Q: Which surface of the target, a DUF2493 domain-containing protein, does this 70-residue minibinder cover?

Target: MKIAIVGSRNINVDNIEKYLPENITEIISGGAKGVDTCAKKYALEKNIKFKEFIPQYNHYRKYAPLKRNIDIIEYSDKILIFWDGKSRGTKFVIEECKKRNADFIVYIK

Starting binder: EKEEIRTIRFRKNGFEIILIFIGQEVYIEVDGNPNPVVFEDPDASDKEKLRFALILVEIFVKAMEEKKLQ

The two are predicted to dock like this:
Amino acid sequence: MKIAIVGSRNINVDNIEKYLPENITEIISGGAKGVDTCAKKYALEKNIKFKEFIPQYNHYRKYAPLKRNIDIIEYSDKILIFWDGKSRGTKFVIEECKKRNADFIVYIK
Amino acid sequence: EKEEIRTIRFRKNGFEIILIFIGQEVYIEVDGNPNPVVFEDPDASDKEKLRFALILVEIFVKAMEEKKLQ
């Protein structure tokens, strides 16, 4: 199972293992501070395959953040979203997940 | 341990909304499609959980409105 772990820049997830389902093959994130960085560190520490989608501003300009979010959603089997209830970037991820009928969970921190 | 289930039903922008509260989780259903939300703060009040649930309802309804326009 390919699991995306994304969320607000101000959240630090200390125990990512607690949220993970069994049979994980790959962790995916978006390269931001906070939750995304916690996911990267966890994948490296556990030697889990890790894929990072970075906004490509040179190619997509204003659409780069949206394109990056779409790529994460389409690549991943399930999406764990950690939201502080305020950050707009995470709000947009939630909105896109719902629009695309993705399998996602929102954790309110 | 046995948890009580609380359900709130209403309509917003033509969508039927069902909020199902079970402990620290709420399932937000928009026209029959539920999504789970987990409140990590164990001390969050019922008022605070409802406030966040309604924020997410607004996000979900907007997403569903845009999907209809495709």
């Amino acid at each position: 199972m390919k699991i995306a772990i994304v969320g607000s820049r101000n959240i630090n997830v200390d125990n990512i293992e607690k949220y993970l389902p069994e049979n994980i093959t790959e962790i995916i994130s978006g390269g931001a501070k906070g939750v995304d960085t916690c996911a990267k560190k966890y994948a490296l520490e556990k030697n889990i395959k890790f894929k990072e989608f970075i906004p490509q501003y040179n190619h997509y300009r204003k659409y780069a953040p949206l394109k990056r979010n779409i790529d994460i959603i389409e690549y991943s089997d399930k999406i764990l979203i950690f939201w502080d209830g305020k950050s707009r970037g995470t709000k947009f991820v939630i909105e896109e997940c719902k629009k695309r009928n993705a399998d996602f969970i929102v954790y309110i921190k | 341990e046995k948890e009580e289930i609380r359900t709130i039903r209403f309509r917003k922008n033509g969508f039927e909304i069902i909020l199902i509260f079970i402990g620290q989780e709420v399932y937000i259903e928009v026209d029959g499609n539920p999504n789970p939300v987990v409140f990590e703060d164990p001390d969050a009040s019922d008022k605070e959980k409802l406030r966040f649930a309604l924020i997410l309802v607004e996000i979900f309804v907007k997403a569903m409105e845009e999907k209809k326009l495709q």

A: It covers an exposed strand edge and the neighbouring helix. The binder's fourth strand pairs with target V106 and I108, while its helix lies across target W83, I94, E95, K98 and K99. All structures and effects on binding here are computed, not measured.

Q: Each step mutates the best design so far, the reference. Which way does affinity move with binder mutation N35->L?

A: Sharply downward, in the prediction. N35, on the pairing strand, hydrogen-bonds to target K98 and rests against F104. Leucine keeps neither contact, and binder N33 also loses its bond to K98, suggesting that a polar group matters here.

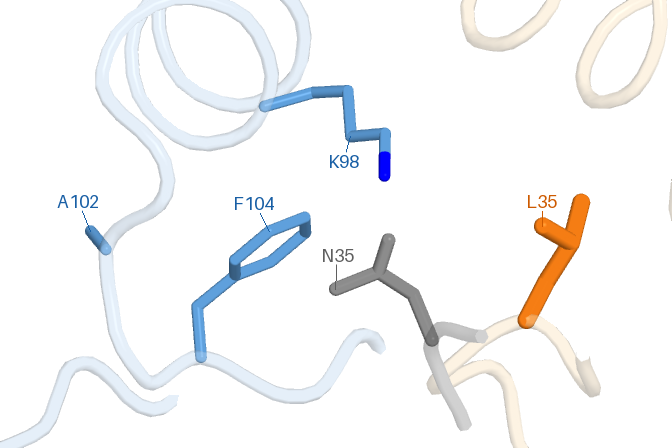
N35->L, with the old side chain gray, the new one orange, and target K98, A102 and F104 blue. These views use one predicted model apiece and draw its polar contacts as dashes; the text goes by what most predictions agree on, which may be fewer bonds.

Q: Does I55->M make the binder less effective?

A: No, it is predicted to be about equally effective. Either side chain reaches from the helix to target W83, so the reference keeps isoleucine.

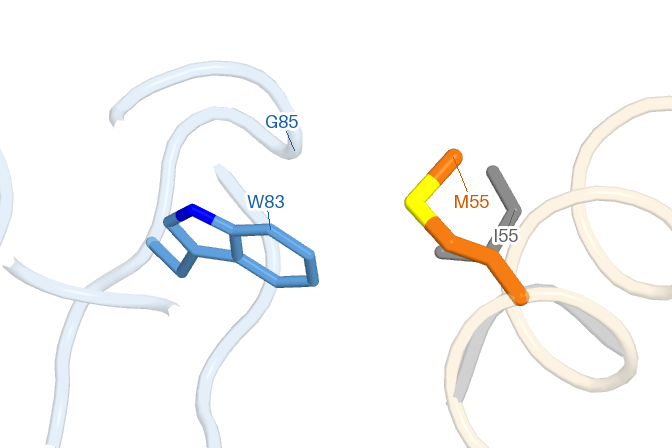
I55->M beside target W83 and G85.

Q: Predict the consequence of F60->I for target engagement.

A: Probably far weaker engagement. F60 sits against target I94, K98 and F104, and the variant cannot be placed reliably. A smaller, branched side chain may leave that hollow underfilled.

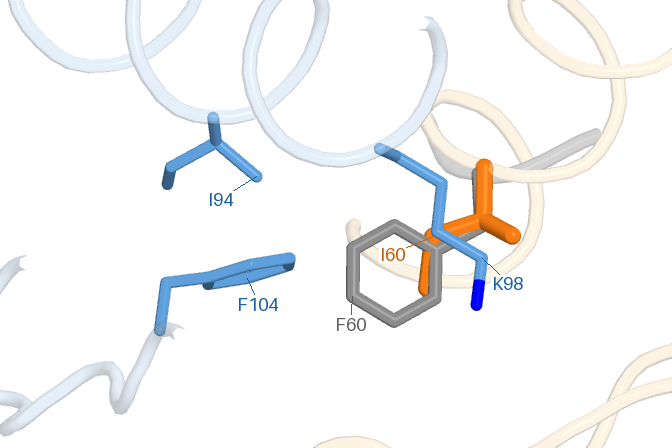
F60->I among target I94, K98 and F104.

Q: Where does affinity go with V38->A, I59->P, K62->P and E66->D together?

A: Steeply downward, by the prediction, with no dependable bound arrangement. Originally V38 touches target Y107, while the three helix residues cover W83, K91, E95 and K99. Two prolines plausibly break the helix, though no mutation is isolated.

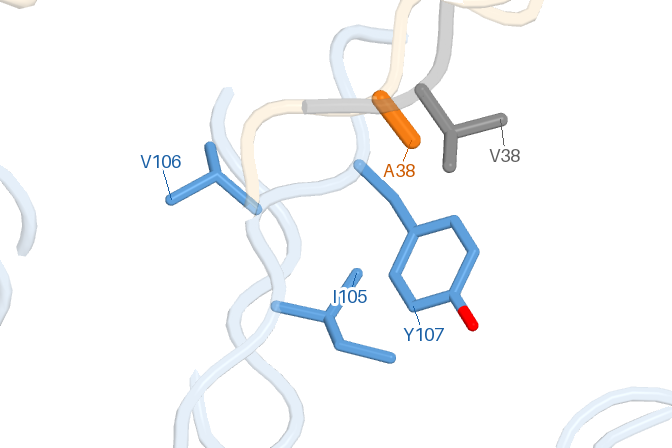
V38->A, overlaid on the earlier design's pose, near target I105, V106 and Y107.

Q: Does A63->S render the binder less effective?

A: Yes, less effective as modelled. Alanine nestles against E95, K98 and K99 on the target helix. Serine retains only K98, and binder K62 loses its salt bridge to E95. A hydroxyl may suit this close fit poorly.

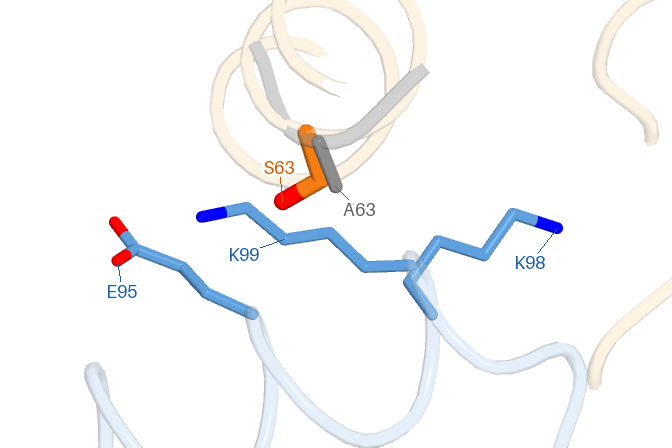
A63->S facing target E95, K98 and K99.

Q: What do you expect from N33->S, V37->T, F39->Q and M64->L?

A: Probably no change in engagement. S33 gives up the bond to target K98, and T37 keeps V106 but loses I108. Q39 still meets I108, L64 still meets K98, and binder K67 gains a bond to the K99 backbone. None of these mutations is retained.

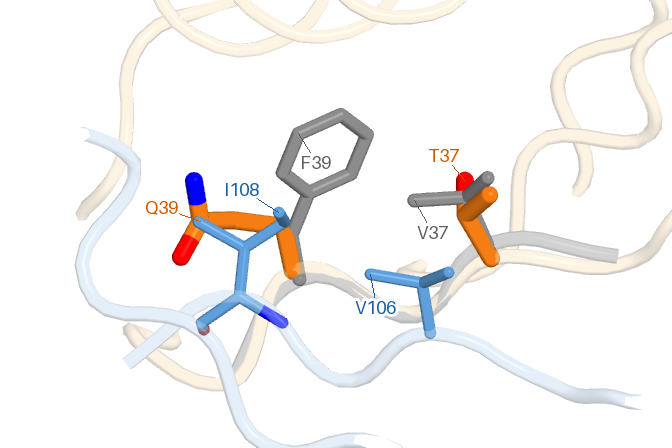
V37->T and F39->Q alongside target V106 and I108.

Q: Which way does affinity move with N33->Q, V38->F, F60->I and A63->T?

A: Predicted affinity falls a long way. The original residues touch both the target's strand and its helix, and the variant finds no convincing placement. F60->I is already damaging alone and could suffice to explain this.

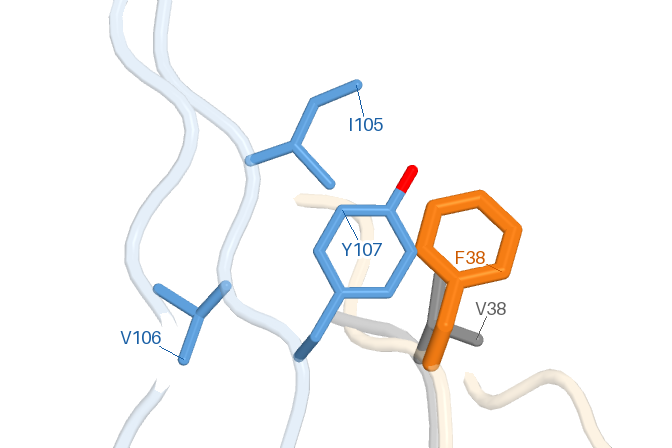
V38->F near target I105, V106 and Y107.

Q: Do N33->D, D41->E, I59->H and E66->D make binding less effective?

A: Yes, much less, according to the prediction. D33 gains a salt bridge to target K98, and E41 still only grazes I108. H59 bonds to E95 but leaves W83, while binder positions 62 and 66 lose their salt bridges. The losses may outweigh the gains, but the blame cannot be divided.

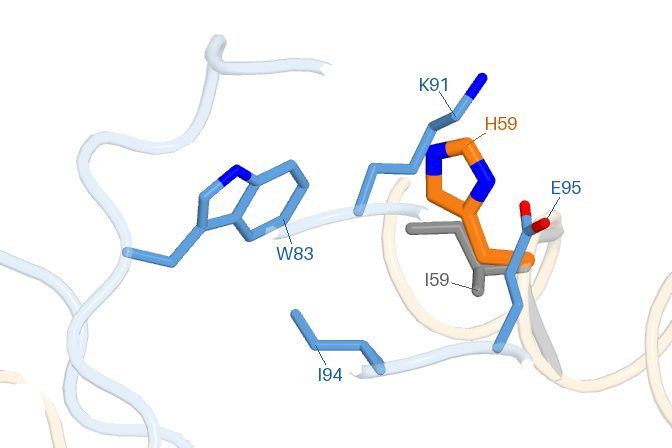
I59->H among target W83, K91, I94 and E95.

Q: Predict what N35->T does to engagement.

A: Probably stronger engagement, and T35 enters the reference. Like asparagine, threonine bonds to target K98 and touches F104, so the contacts do not explain the gain. Its branched shape may favor the strand while preserving the polar group that leucine lacks.

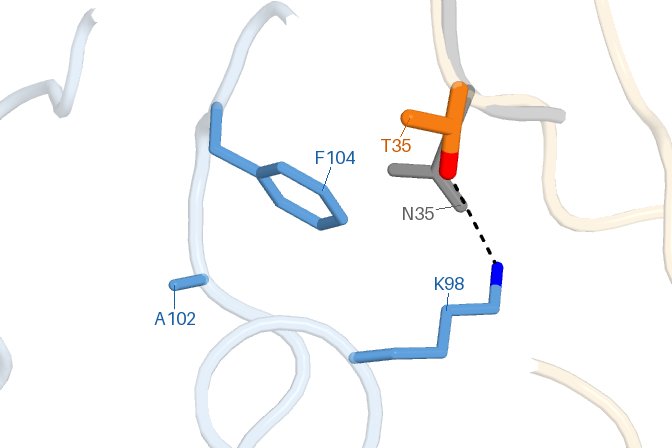
N35->T beside target K98, A102 and F104.

Q: In which direction does E40->L move affinity?

A: Upward, as computed, so L40 is carried forward. This loop position gives up a hydrogen bond to target Y19 and a salt bridge to K109, but keeps its packing and its backbone bond to I108, and adds F82. The largely nonpolar patch seems to prefer leucine to a charge.

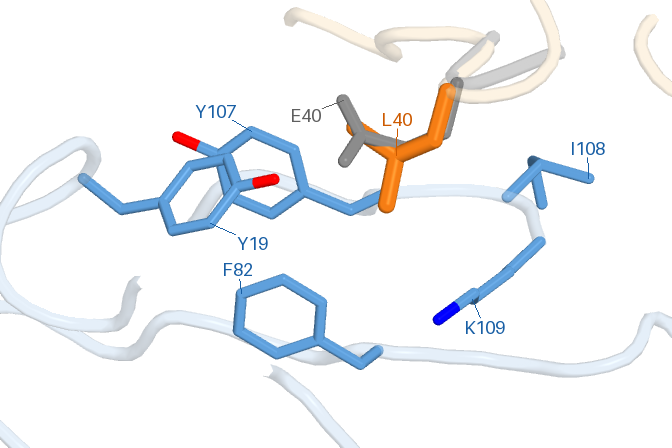
E40->L among target Y19, F82, Y107, I108 and K109.

Q: Is the binder less effective with F52->M?

A: Yes, predicted binding is far weaker. Both residues reach from the helix to target G85 and I108, so the local contacts offer no explanation. Elsewhere the strand contacts shift, with binder N33 losing target K98 and T35 losing F104.

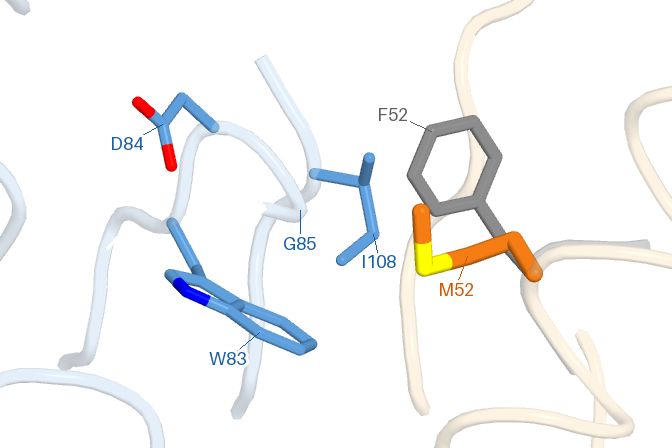
F52->M near target W83, G85 and I108.

Q: What should E66->K do to engagement?

A: Probably weaken it. This helix position trades a salt bridge with target K99 for one with E95, and binder K62 loses its own bridge to E95. The two binder lysines may compete for one partner.

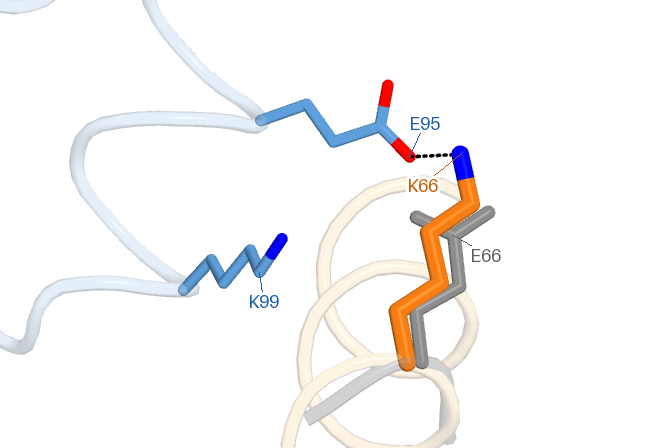
E66->K with target E95 and K99.

Q: Where does affinity go with P36->M?

A: Essentially nowhere, in the prediction, so proline stays. Methionine loses contact with target I105 but preserves the backbone pairing with V106, which may matter more.

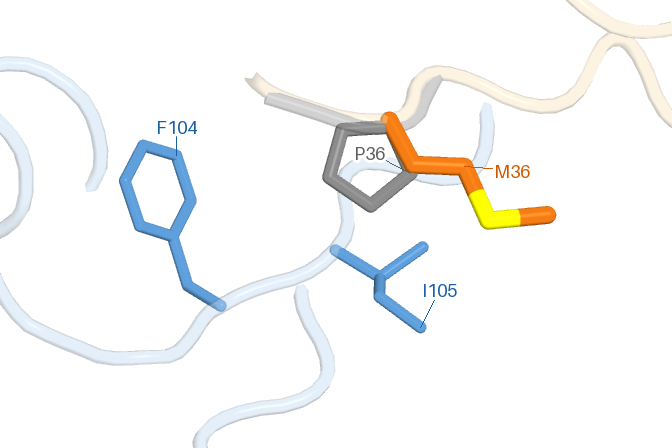
P36->M beside target F104 and I105.

Q: Does D41->L reduce the binder's effectiveness?

A: No, it is expected to bind about equally well. The loop aspartate only brushes target I108. Leucine lies against I108 and K109, but binder L40 loses I108, perhaps cancelling the benefit. D41 remains.

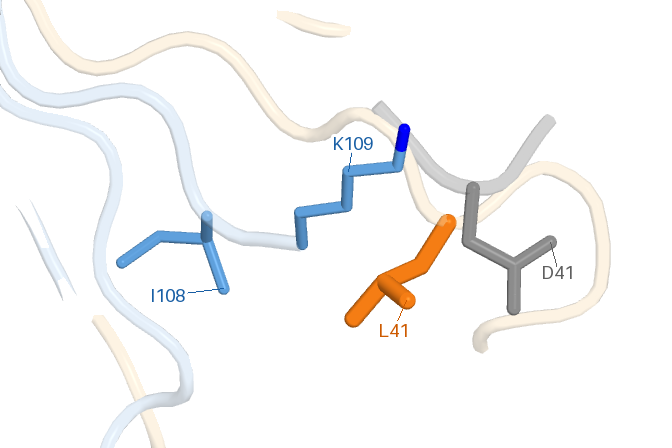
D41->L next to target I108 and K109.

Q: Predict the consequence of L40->F.

A: Probably much weaker engagement. The ring meets the same target residues as leucine, yet binder K62 and A63 lose their packing against target E95. Extra bulk in the loop may shift how the helix sits.

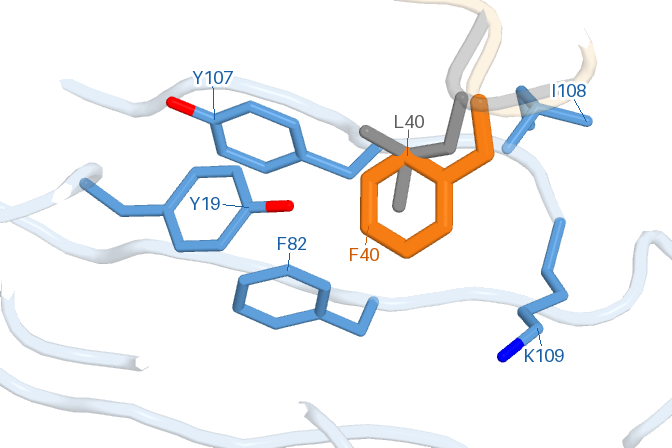
L40->F among target Y19, F82, Y107, I108 and K109.

Q: Which way does V38->F alone move affinity?

A: Far downward, as modelled. Valine touches target Y107 while its backbone pairs with V106 and I108. With phenylalanine no trustworthy complex emerges, possibly because the ring crowds the paired strands.

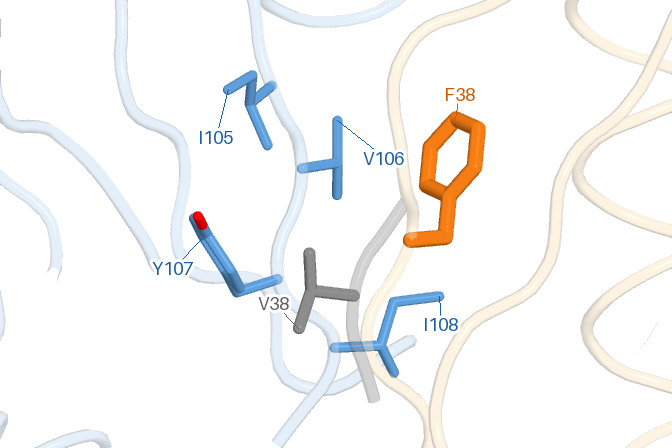
V38->F alongside target I105, V106, Y107 and I108.

Q: Do E29->D, P36->K, F52->M and E66->W leave the binder less effective?

A: No, more effective by the prediction, and all four join the reference. Position 29, on the third strand, has no lasting target contact either way. K36 keeps proline's contacts, M52 adds target W83, and W66 leans on K99 without the former salt bridge or the like charge near E95. Binder K67 gains a bond to target N101, while A63 loses E95 and M64 loses K98. Since F52->M alone is harmful, context apparently matters, and no single mutation earns the credit.

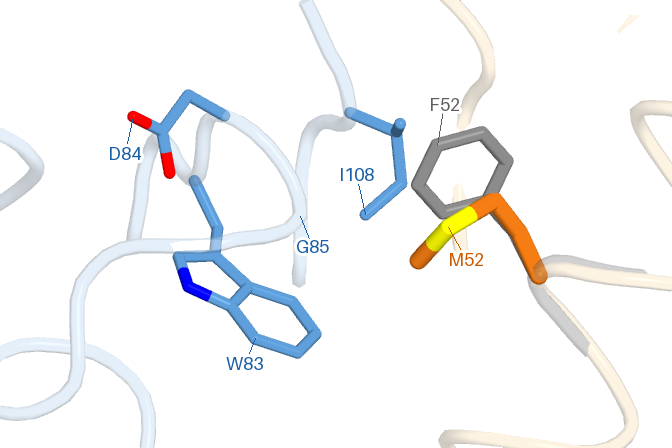
F52->M with target W83, D84, G85 and I108.

Q: What do you predict for K36->Y?

A: Probably unchanged engagement, so lysine stays. Both touch target I105 and pair with V106 through the backbone, which suggests a tolerant position.

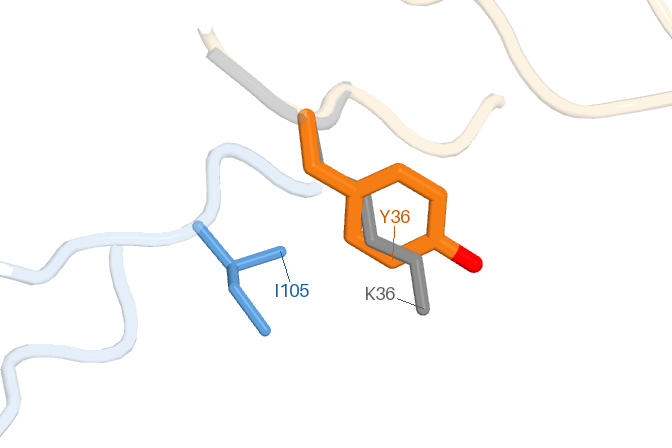
K36->Y beside target I105.

Q: How does affinity move with F39->L?

A: It is predicted to stay put. Phenylalanine rests on target I108 and leucine scarcely reaches it, so this strand contact seems dispensable. The reference keeps F39.

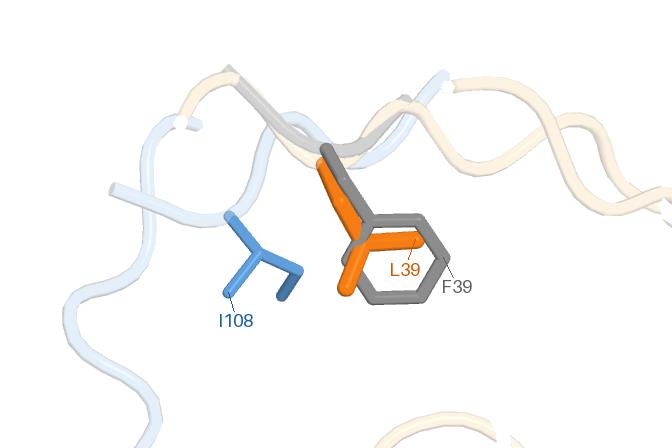
F39->L beside target I108.

Q: Which design comes out best overall?

A: The one carrying E29->D, N35->T, P36->K, E40->L, F52->M and E66->W. It is predicted to bind far better than the start, with a confidently modelled interface.

Its sequence is: EKEEIRTIRFRKNGFEIILIFIGQEVYIDVDGNPTKVVFLDPDASDKEKLRMALILVEIFVKAMEWKKLQ

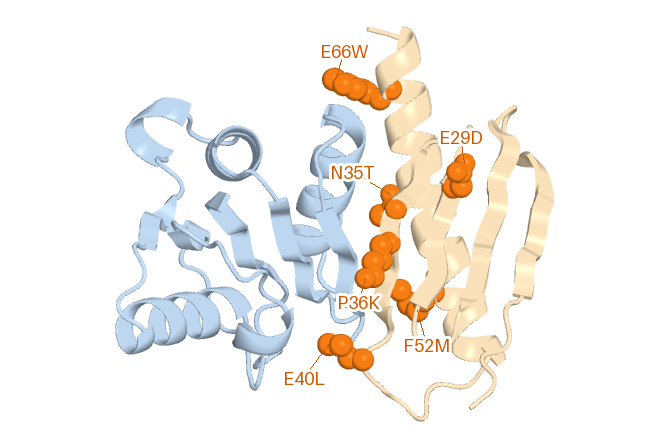
The whole final complex, with the target pale blue, the binder pale orange, and side chains that differ from the start as orange spheres.

Q: What does this target want from a binder?

A: The predictions favor backbone pairing from binder positions 36, 38 and 40 to target V106 and I108. Around it, they favor threonine at 35 for target K98, compact valine at 38, and leucine at 40 for the patch around target Y19 and F82. On the binder helix, they favor aromatic F60, small A63, and nonpolar side chains over target W83. Binder positions 36, 39, 41 and 55 tolerate some variety.

They argue against leucine at 35, phenylalanine at 38 or 40, isoleucine at 60, serine at 63, lysine at 66 and, probably, prolines within the helix. Methionine at 52 is disfavored alone, and both it and tryptophan at 66 have support only as part of their combination.